An arginine on one of the target's strands, its positive charge set among exposed acidic and hydrophobic side chains, is the landmark of this site. The target is a PaaI family thioesterase from a Rhodospirillaceae bacterium, and the binder is an antibody Fv. All structures and binding effects here are a prediction model's estimates, not measurements.

Target sequence: MTQMSSDQAIARLAKRPPVGASKLLGSEPVEIDTERGFARIAYAAKPEFCNYLGLVHGGFLSAMMDEAMAIAAAAQRNFEYVVPTLAMKTTYLAPAKPGRLLAEGLVVRAGRRVAFLEAKLFNEDGILAATASATAHIRKAPWL

Starting design: VH: EVQLQESGPSLVKPSQTLSLTCSVTGDSIDRIFLSWIRKFPGNKLEYMGYIHVDGSTKYHPSLKSRISITRDTSKNQYYLQLNSVTTEDTATYYCARYNLLYWGQGTSVTVSS VL: DIVLTQSPATLSVTPGDSVSLSCRASQSISTNLHWYQQKSHESPRLLIKYATTLMSGIPSRFSGSGSGTDFTLSINSVETEDFGMYFCQQLKRYPLTFGGGTKLEIK

This is the structural model for those sequences.
Amino acid sequence: MTQMSSDQAIARLAKRPPVGASKLLGSEPVEIDTERGFARIAYAAKPEFCNYLGLVHGGFLSAMMDEAMAIAAAAQRNFEYVVPTLAMKTTYLAPAKPGRLLAEGLVVRAGRRVAFLEAKLFNEDGILAATASATAHIRKAPWL
Amino acid sequence: EVQLQESGPSLVKPSQTLSLTCSVTGDSIDRIFLSWIRKFPGNKLEYMGYIHVDGSTKYHPSLKSRISITRDTSKNQYYLQLNSVTTEDTATYYCARYNLLYWGQGTSVTVSS
Amino acid sequence: DIVLTQSPATLSVTPGDSVSLSCRASQSISTNLHWYQQKSHESPRLLIKYATTLMSGIPSRFSGSGSGTDFTLSINSVETEDFGMYFCQQLKRYPLTFGGGTKLEIK
Repeated sequence: MTQMSSDQAIARLAKRPPVGASKLLGSEPVEIDTERGFARIAYAAKPEFCNYLGLVHGGFLSAMMDEAMAIAAAAQRNFEYVVPTLAMKTTYLAPAKPGRLLAEGLVVRAGRRVAFLEAKLFNEDGILAATASATAHIRKAPWL
Repeated sequence: EVQLQESGPSLVKPSQTLSLTCSVTGDSIDRIFLSWIRKFPGNKLEYMGYIHVDGSTKYHPSLKSRISITRDTSKNQYYLQLNSVTTEDTATYYCARYNLLYWGQGTSVTVSS
Repeated sequence: DIVLTQSPATLSVTPGDSVSLSCRASQSISTNLHWYQQKSHESPRLLIKYATTLMSGIPSRFSGSGSGTDFTLSINSVETEDFGMYFCQQLKRYPLTFGGGTKLEIK
């Protein structure tokens, strides 16, 4: 089985229409490394994502990181598998305001049926604002 | 507030190694995703590469054989090394925070005999 | 790599004129286009993010428009402090790339 190159993976993502949460979050891939199992995804955080203090709600930051982790794992497997999250823990380190946020997903370890994933999220100023860890199921994509 | 200050020699001879420092105040560099960028005399900007919060790096392909970006978290500093410089490396060098770029003050370097 | 082409290379104007600066991308970057101002001996300053969003502290005479491949920075009634270099930058995809710049100078 030939693993897709990083250039092929990002091109594949660019062809997929954004749907649901990805469209709402303004998801756009910036970098993919299929050998490492890494994805960096830009998100357009809107004022509507904010709490009363004008800071992006942690749930939205978690959604961005969750998607980035899933993309990292899926890209490593030629997008032939889906990677539904089983559990996720998020730590919030600094405030994030509306703007361009960068979420990174990394495959720490993946077996046949389970993936262990980590994420980081950077606010628009390039400061690490959140981290996450997750476990996820690995399943064949239902359209294959 | 995070502030970035570049420093290093203003004159370097051809074939030598250019070494620059980016000193950071206002936060720990353990949380900063940092880039190096240079501006040539004709106002052309070149993105040179980055160093991630985990210490990993990625370089522009044209510089890959000559460039090294490192850091020292105990000193809260980043470093740029560019080997085997020529007069074409004469530029103002900036460190900048990666996402939307928030630039340091810049340091001018001339490569001349 | 995504190439950004700025035009014109130089604009010579008198204070009070209104101007438009163009930036064109070699492929669609949606709204991932950002504008910087750089005056002599200063660092670049972010003016507009995401093609149209004016940064806090930037005078309202600055505005941005466009999406896809064609983008415009407009300055309504240029002031003497506005002279300098203007760069566009894309954040759609690594590596980050810049336009060649437009010099705004006094006529």

Numbering runs sequentially along each chain, not by an antibody scheme. Binder residues are marked VH or VL, and unmarked residues, such as that arginine, Arg100, are the target's. Each candidate is compared with the baseline, the best design so far.

## Candidate 1: Two polar side chains

What happens on swapping VH aspartate 54 to serine and VL tyrosine 50 to phenylalanine?

Result: Computed binding drops sharply. VH Asp54 only grazes Arg36 in the baseline, while VL Tyr50 rests against Arg100. The candidate cannot be placed reliably, so its contacts offer no explanation.

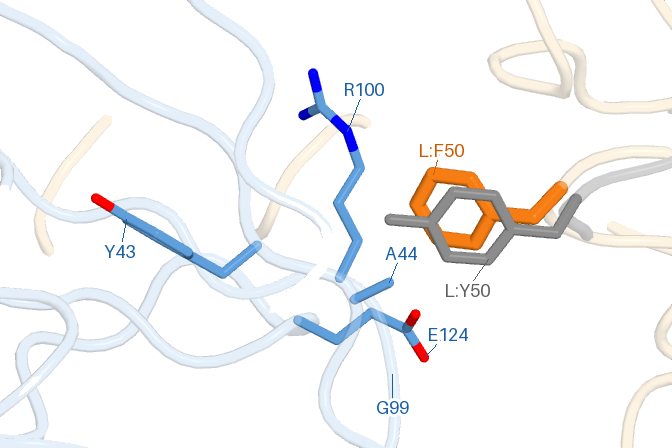
VL tyrosine 50 to phenylalanine, overlaid on the baseline pose near Arg100 and Glu124, with the old side chain gray, the new orange and target residues blue. Only one of the repeated predictions is pictured each time, with dashes for its possible hydrogen bonds; the text goes by what most predictions agree on, which may be fewer bonds.

## Candidate 2: Adding opposite charges

How does the design fare with VH leucine 100 to lysine and VL asparagine 32 to glutamate?

Result: It is predicted to bind far worse. The baseline's VH Leu100 lies against Glu124, sharing a backbone hydrogen bond, and VL Asn32 hydrogen-bonds to Glu28. The new pose is uncertain, but a glutamate there might repel Glu28.

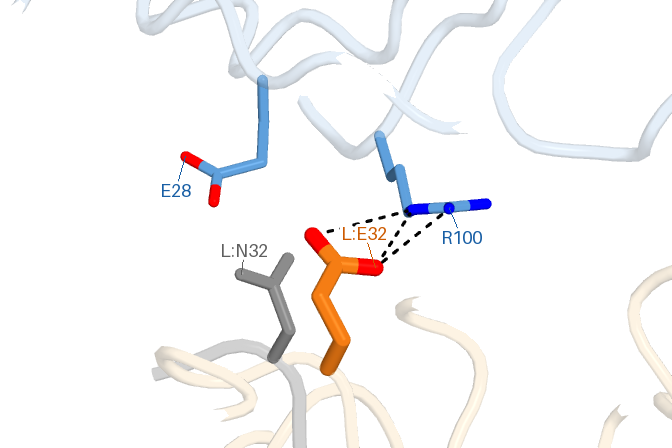
VL asparagine 32 to glutamate, with Glu28 and Arg100.

## Candidate 3: Two positive charges

What about VH tyrosine 50 to lysine with VL asparagine 32 to arginine?

Result: Computed binding falls steeply, with no dependable pose. VH Tyr50 normally hydrogen-bonds to Arg40, which could repel a lysine. An arginine at VL 32 might suit Glu28, but would also sit near Arg100.

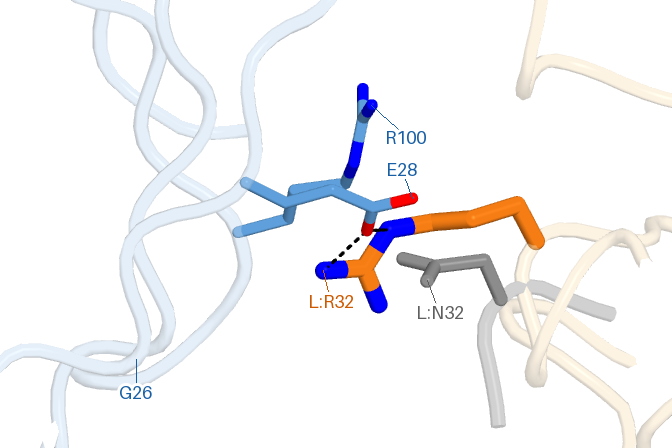
VL asparagine 32 to arginine, with Gly26, Glu28 and Arg100.

## Candidate 4: A charge reversal

What follows from VH arginine 97 to glutamate and VL asparagine 32 to isoleucine?

Result: Predicted binding is much worse, and the placement is unresolved. VH Arg97 brushes Asp125 and Ile127, so the reversal may bring two acids together. Isoleucine's side chain also cannot hydrogen-bond to Glu28.

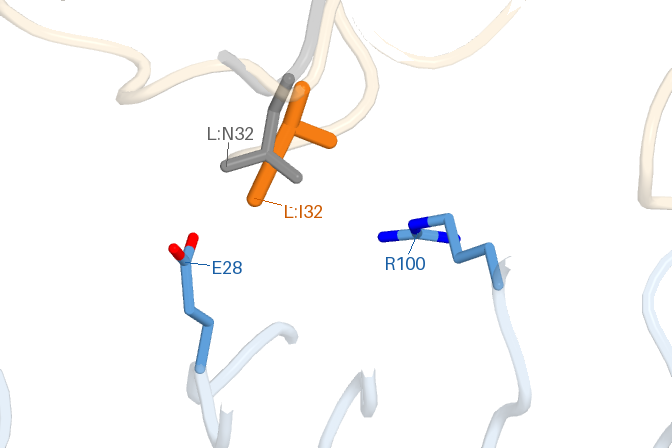
VL asparagine 32 to isoleucine, overlaid on the baseline pose beside Glu28 and Arg100.

## Candidate 5: Within CDR-H3

How do VH tyrosine 98 to phenylalanine and VH leucine 100 to arginine perform?

Result: Computed binding goes down a long way. VH Tyr98 sits against Leu102, and VH Leu100 against Glu124. Phenylalanine keeps the ring and arginine could pair with the acid, but no trustworthy pose emerges to explain the loss.

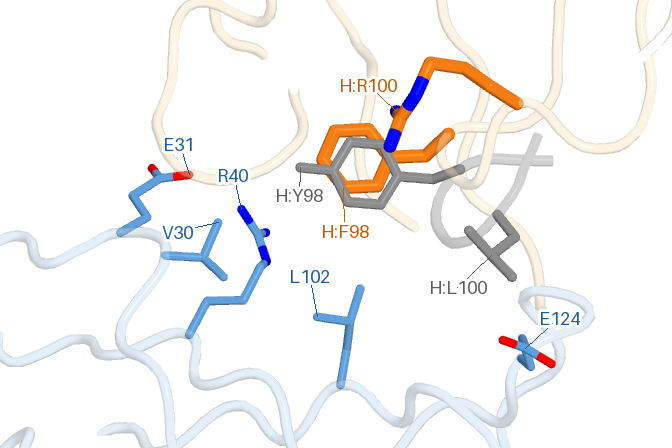
VH tyrosine 98 to phenylalanine and VH leucine 100 to arginine, with Arg40, Leu102 and Glu124.

## Candidate 6: Aliphatic side chains

What comes of VL asparagine 32 to leucine and VL leucine 91 to isoleucine?

Result: The candidate is predicted to bind far worse and has no clear pose. Leucine lacks the amide that bonds to Glu28. VL Leu91 touches Arg100 and hydrogen-bonds to it through its own backbone, an arrangement isoleucine's earlier branching could disturb.

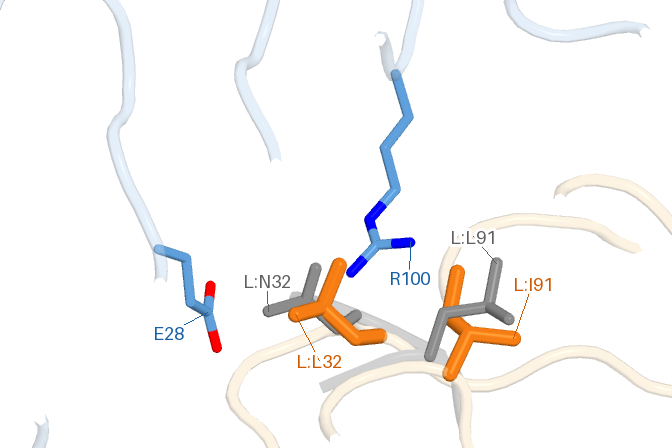
VL asparagine 32 to leucine and VL leucine 91 to isoleucine, with Glu28 and Arg100.

## Candidate 7: A ring and a glycine

What if the swaps are VH lysine 58 to tyrosine and VL leucine 91 to glycine?

Result: Computed binding suffers a large drop. Tyrosine cannot reproduce the salt bridge from VH Lys58 to Glu31, and glycine leaves no side chain to support Arg100. With the pose in doubt, either could be responsible.

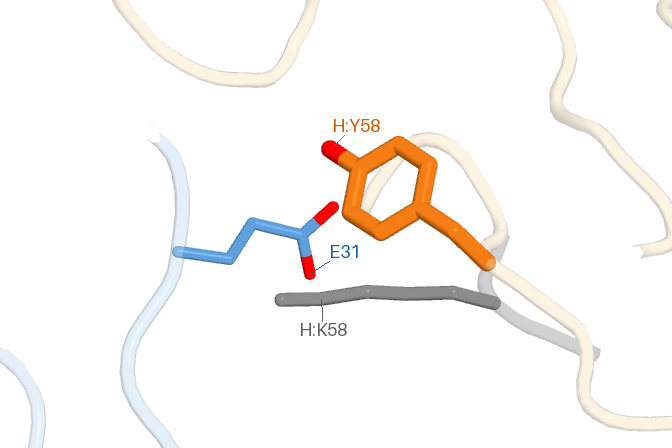
VH lysine 58 to tyrosine, overlaid on the baseline pose beside Glu31.

## Candidate 8: Two amides

Where do VH tyrosine 50 to asparagine and VH leucine 100 to glutamine lead?

Result: Computed binding goes down. The old contacts with Arg40 and Glu124 vanish, and neither amide finds a lasting partner. VH His52 also leaves Phe122, and VL Tyr94 leaves Val30 and Glu31, suggesting a wider loosening.

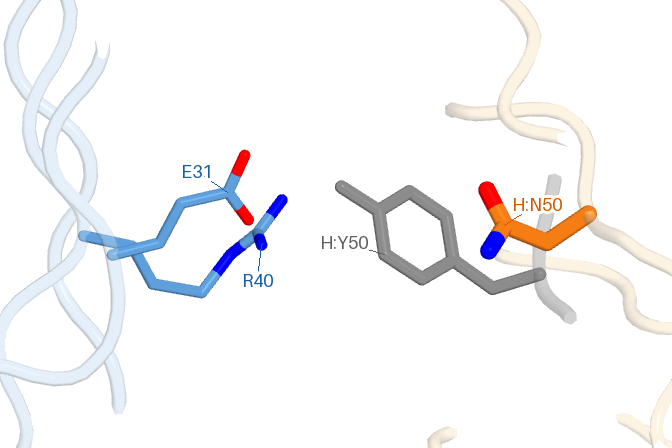
VH tyrosine 50 to asparagine, with Glu31 and Arg40.

## Candidate 9: CDR-H1 and CDR-L3

What do VH phenylalanine 33 to leucine and VL lysine 92 to arginine do?

Result: This design is predicted to bind better and becomes the baseline. VH Leu33 gives up the ring's contact with Arg40 but keeps the packing on Phe122 and the backbone bond to Gly126. Where lysine only skimmed the target, VL Arg92 lies against Glu28 and hydrogen-bonds to the backbone of Pro29. Arginine's reach may help, though the swaps are not tested separately.

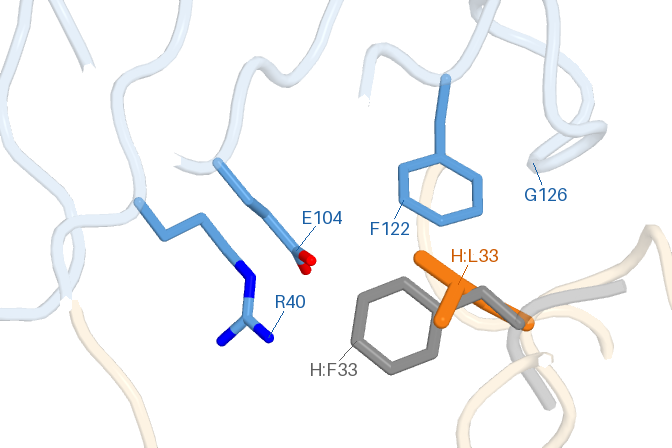
VH phenylalanine 33 to leucine, with Arg40, Glu104, Phe122 and Gly126.

## Candidate 10: Smaller side chains

What is the effect of VH threonine 57 to alanine and VL tyrosine 94 to glycine?

Result: Computed binding goes up, and both swaps are kept. Neither new residue holds the target steadily, and of the old pair only VL Tyr94 grazed it, at Val30 and Glu31. Elsewhere, VH Arg97 gains a salt bridge to Asp125, while VH Asn99 loses its bonds to Arg100. The local contacts do not explain the gain.

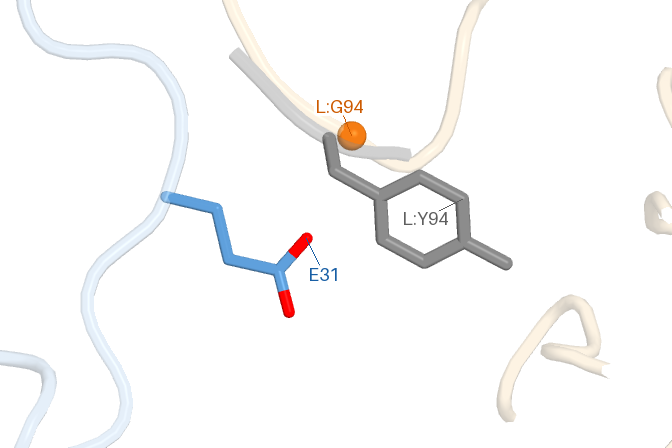
VL tyrosine 94 to glycine, with Glu31.

## Candidate 11: Replacing two rings

How does the design respond to VH tyrosine 50 to leucine and VH histidine 52 to aspartate?

Result: Predicted binding improves, making this the new baseline. VH Leu50 only brushes Arg40, tyrosine's former hydrogen-bond partner. VH Asp52 trades histidine's bond to Glu104 for a salt bridge with Arg40, and VH Asp54 now pairs with Lys120. These pairings plausibly outweigh having an acid near Glu104 and losing the link from VH Arg97 to Asp125.

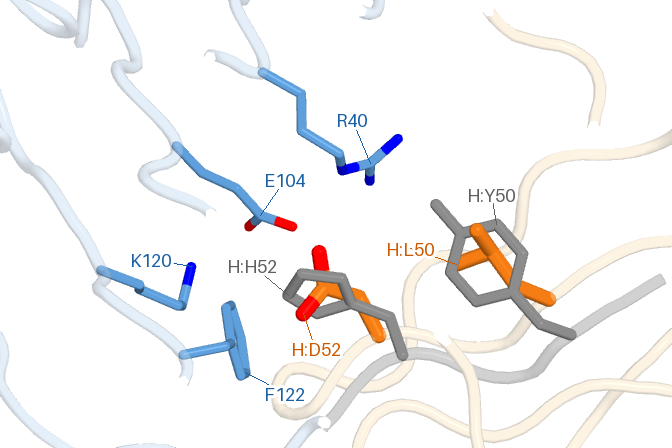
VH histidine 52 to aspartate and VH tyrosine 50 to leucine, with Arg40, Glu104, Lys120 and Phe122.

## Candidate 12: Histidine and tryptophan

What changes with VH arginine 31 to histidine and VH tyrosine 98 to tryptophan?

Result: The candidate is predicted to bind worse. VH His31 retains the backbone bond to Leu128, and VH Trp98 still meets Leu102. However, VH Leu33 loses its backbone bond to Gly126, which may matter more than the new contacts gained with Arg36 and Asp125.

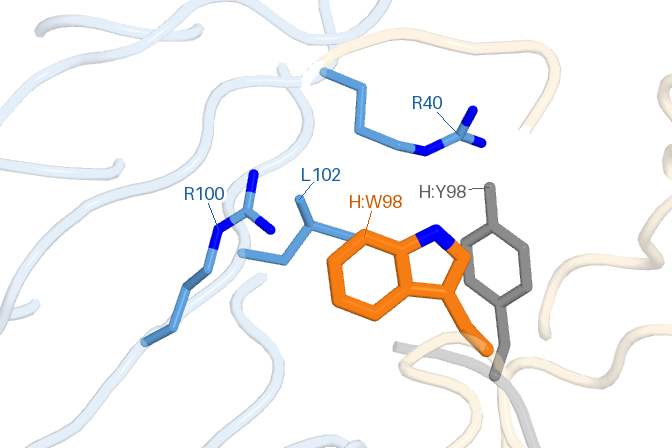
VH tyrosine 98 to tryptophan, with Arg40, Arg100 and Leu102.

## Candidate 13: Glutamine and methionine

What about VH leucine 33 to glutamine with VL arginine 92 to methionine?

Result: Computed binding goes down heavily. VH Gln33 keeps leucine's contacts and adds a hydrogen bond to Glu104. VL Met92, though, loses the salt bridge arginine now makes with Glu28 and its bond to Pro29. That loss, or a polar group beside Phe122, could be the cause.

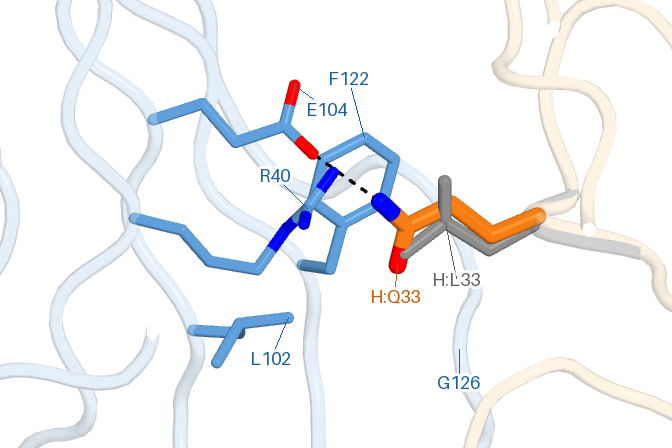
VH leucine 33 to glutamine, with Glu104, Phe122 and Gly126.

## Candidate 14: CDR-H2 and CDR-H3

How do VH lysine 58 to phenylalanine and VH asparagine 99 to threonine fare?

Result: Computed binding rises, and both swaps carry forward. VH Phe58 abandons salt bridges to Glu31 and Asp33 to lie against Arg36 and Phe38, while the backbone of VH Ala57 bonds to Arg36. VH Thr99 keeps asparagine's bond to the Glu124 backbone but releases Arg100 and Leu102. The aromatic packing may help, although tyrosine at VH 58, with another partner swap and baseline, fared poorly.

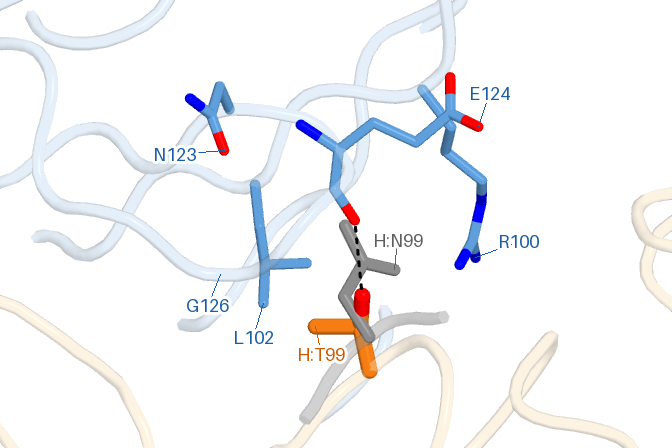
VH asparagine 99 to threonine, with Arg100, Leu102 and Glu124.

## Candidate 15: Trimming polar groups

What happens with VH tyrosine 102 to phenylalanine and VL asparagine 32 to serine?

Result: Computed binding is about level, so the baseline stays. VH Phe102 loses the hydroxyl's bond to Asp125, and VL Ser32 only grazes Glu28 and Arg100, both bonded by asparagine. A new salt bridge from VH Arg97 to Asp125 may compensate.

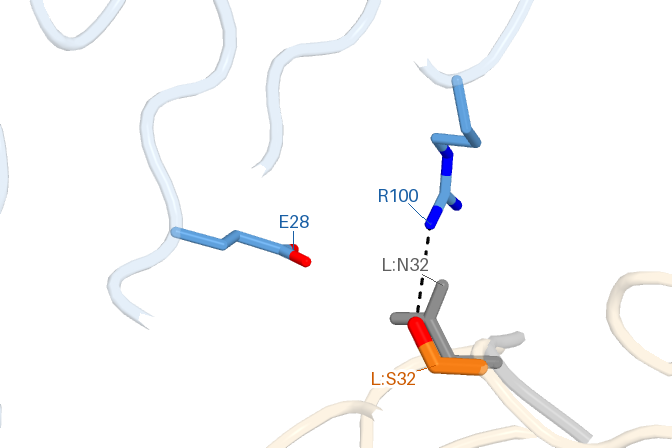
VL asparagine 32 to serine, with Glu28 and Arg100.

## The design and its site

Candidate 14 is the best overall, with a confidently modelled interface and far better predicted binding than the start.

Final design: VH: EVQLQESGPSLVKPSQTLSLTCSVTGDSIDRILLSWIRKFPGNKLEYMGLIDVDGSAFYHPSLKSRISITRDTSKNQYYLQLNSVTTEDTATYYCARYTLLYWGQGTSVTVSS VL: DIVLTQSPATLSVTPGDSVSLSCRASQSISTNLHWYQQKSHESPRLLIKYATTLMSGIPSRFSGSGSGTDFTLSINSVETEDFGMYFCQQLRRGPLTFGGGTKLEIK

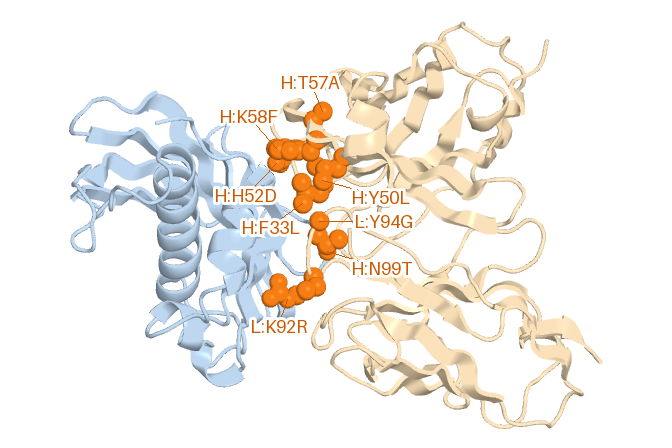
The final complex, with the target pale blue, the binder pale orange and side chains that differ from the start as orange spheres.

Because swaps come in pairs, each positional preference is an inference. The predictions favor acids at VH 52 and 54, facing Arg40 and Lys120, and arginine at VL 92, facing Glu28. They favor leucine at VH 33 and valine at VH 53 against Phe122, and phenylalanine at VH 58 against Arg36 and Phe38.

The Glu124 to Leu128 loop is held by backbone bonds from VH 31 and 33, polar groups at VH 97, 99 and 102, and a salt bridge from VL Lys49. Around Arg100, the predictions favor keeping VL Tyr50 and Leu91, with a small, neutral, polar side chain at VL 32.

They argue against charged or hydrophobic residues at VL 32, lysine or asparagine at VH 50, and replacing VH Leu100 with lysine, arginine or glutamine, even though an acid lies beside it.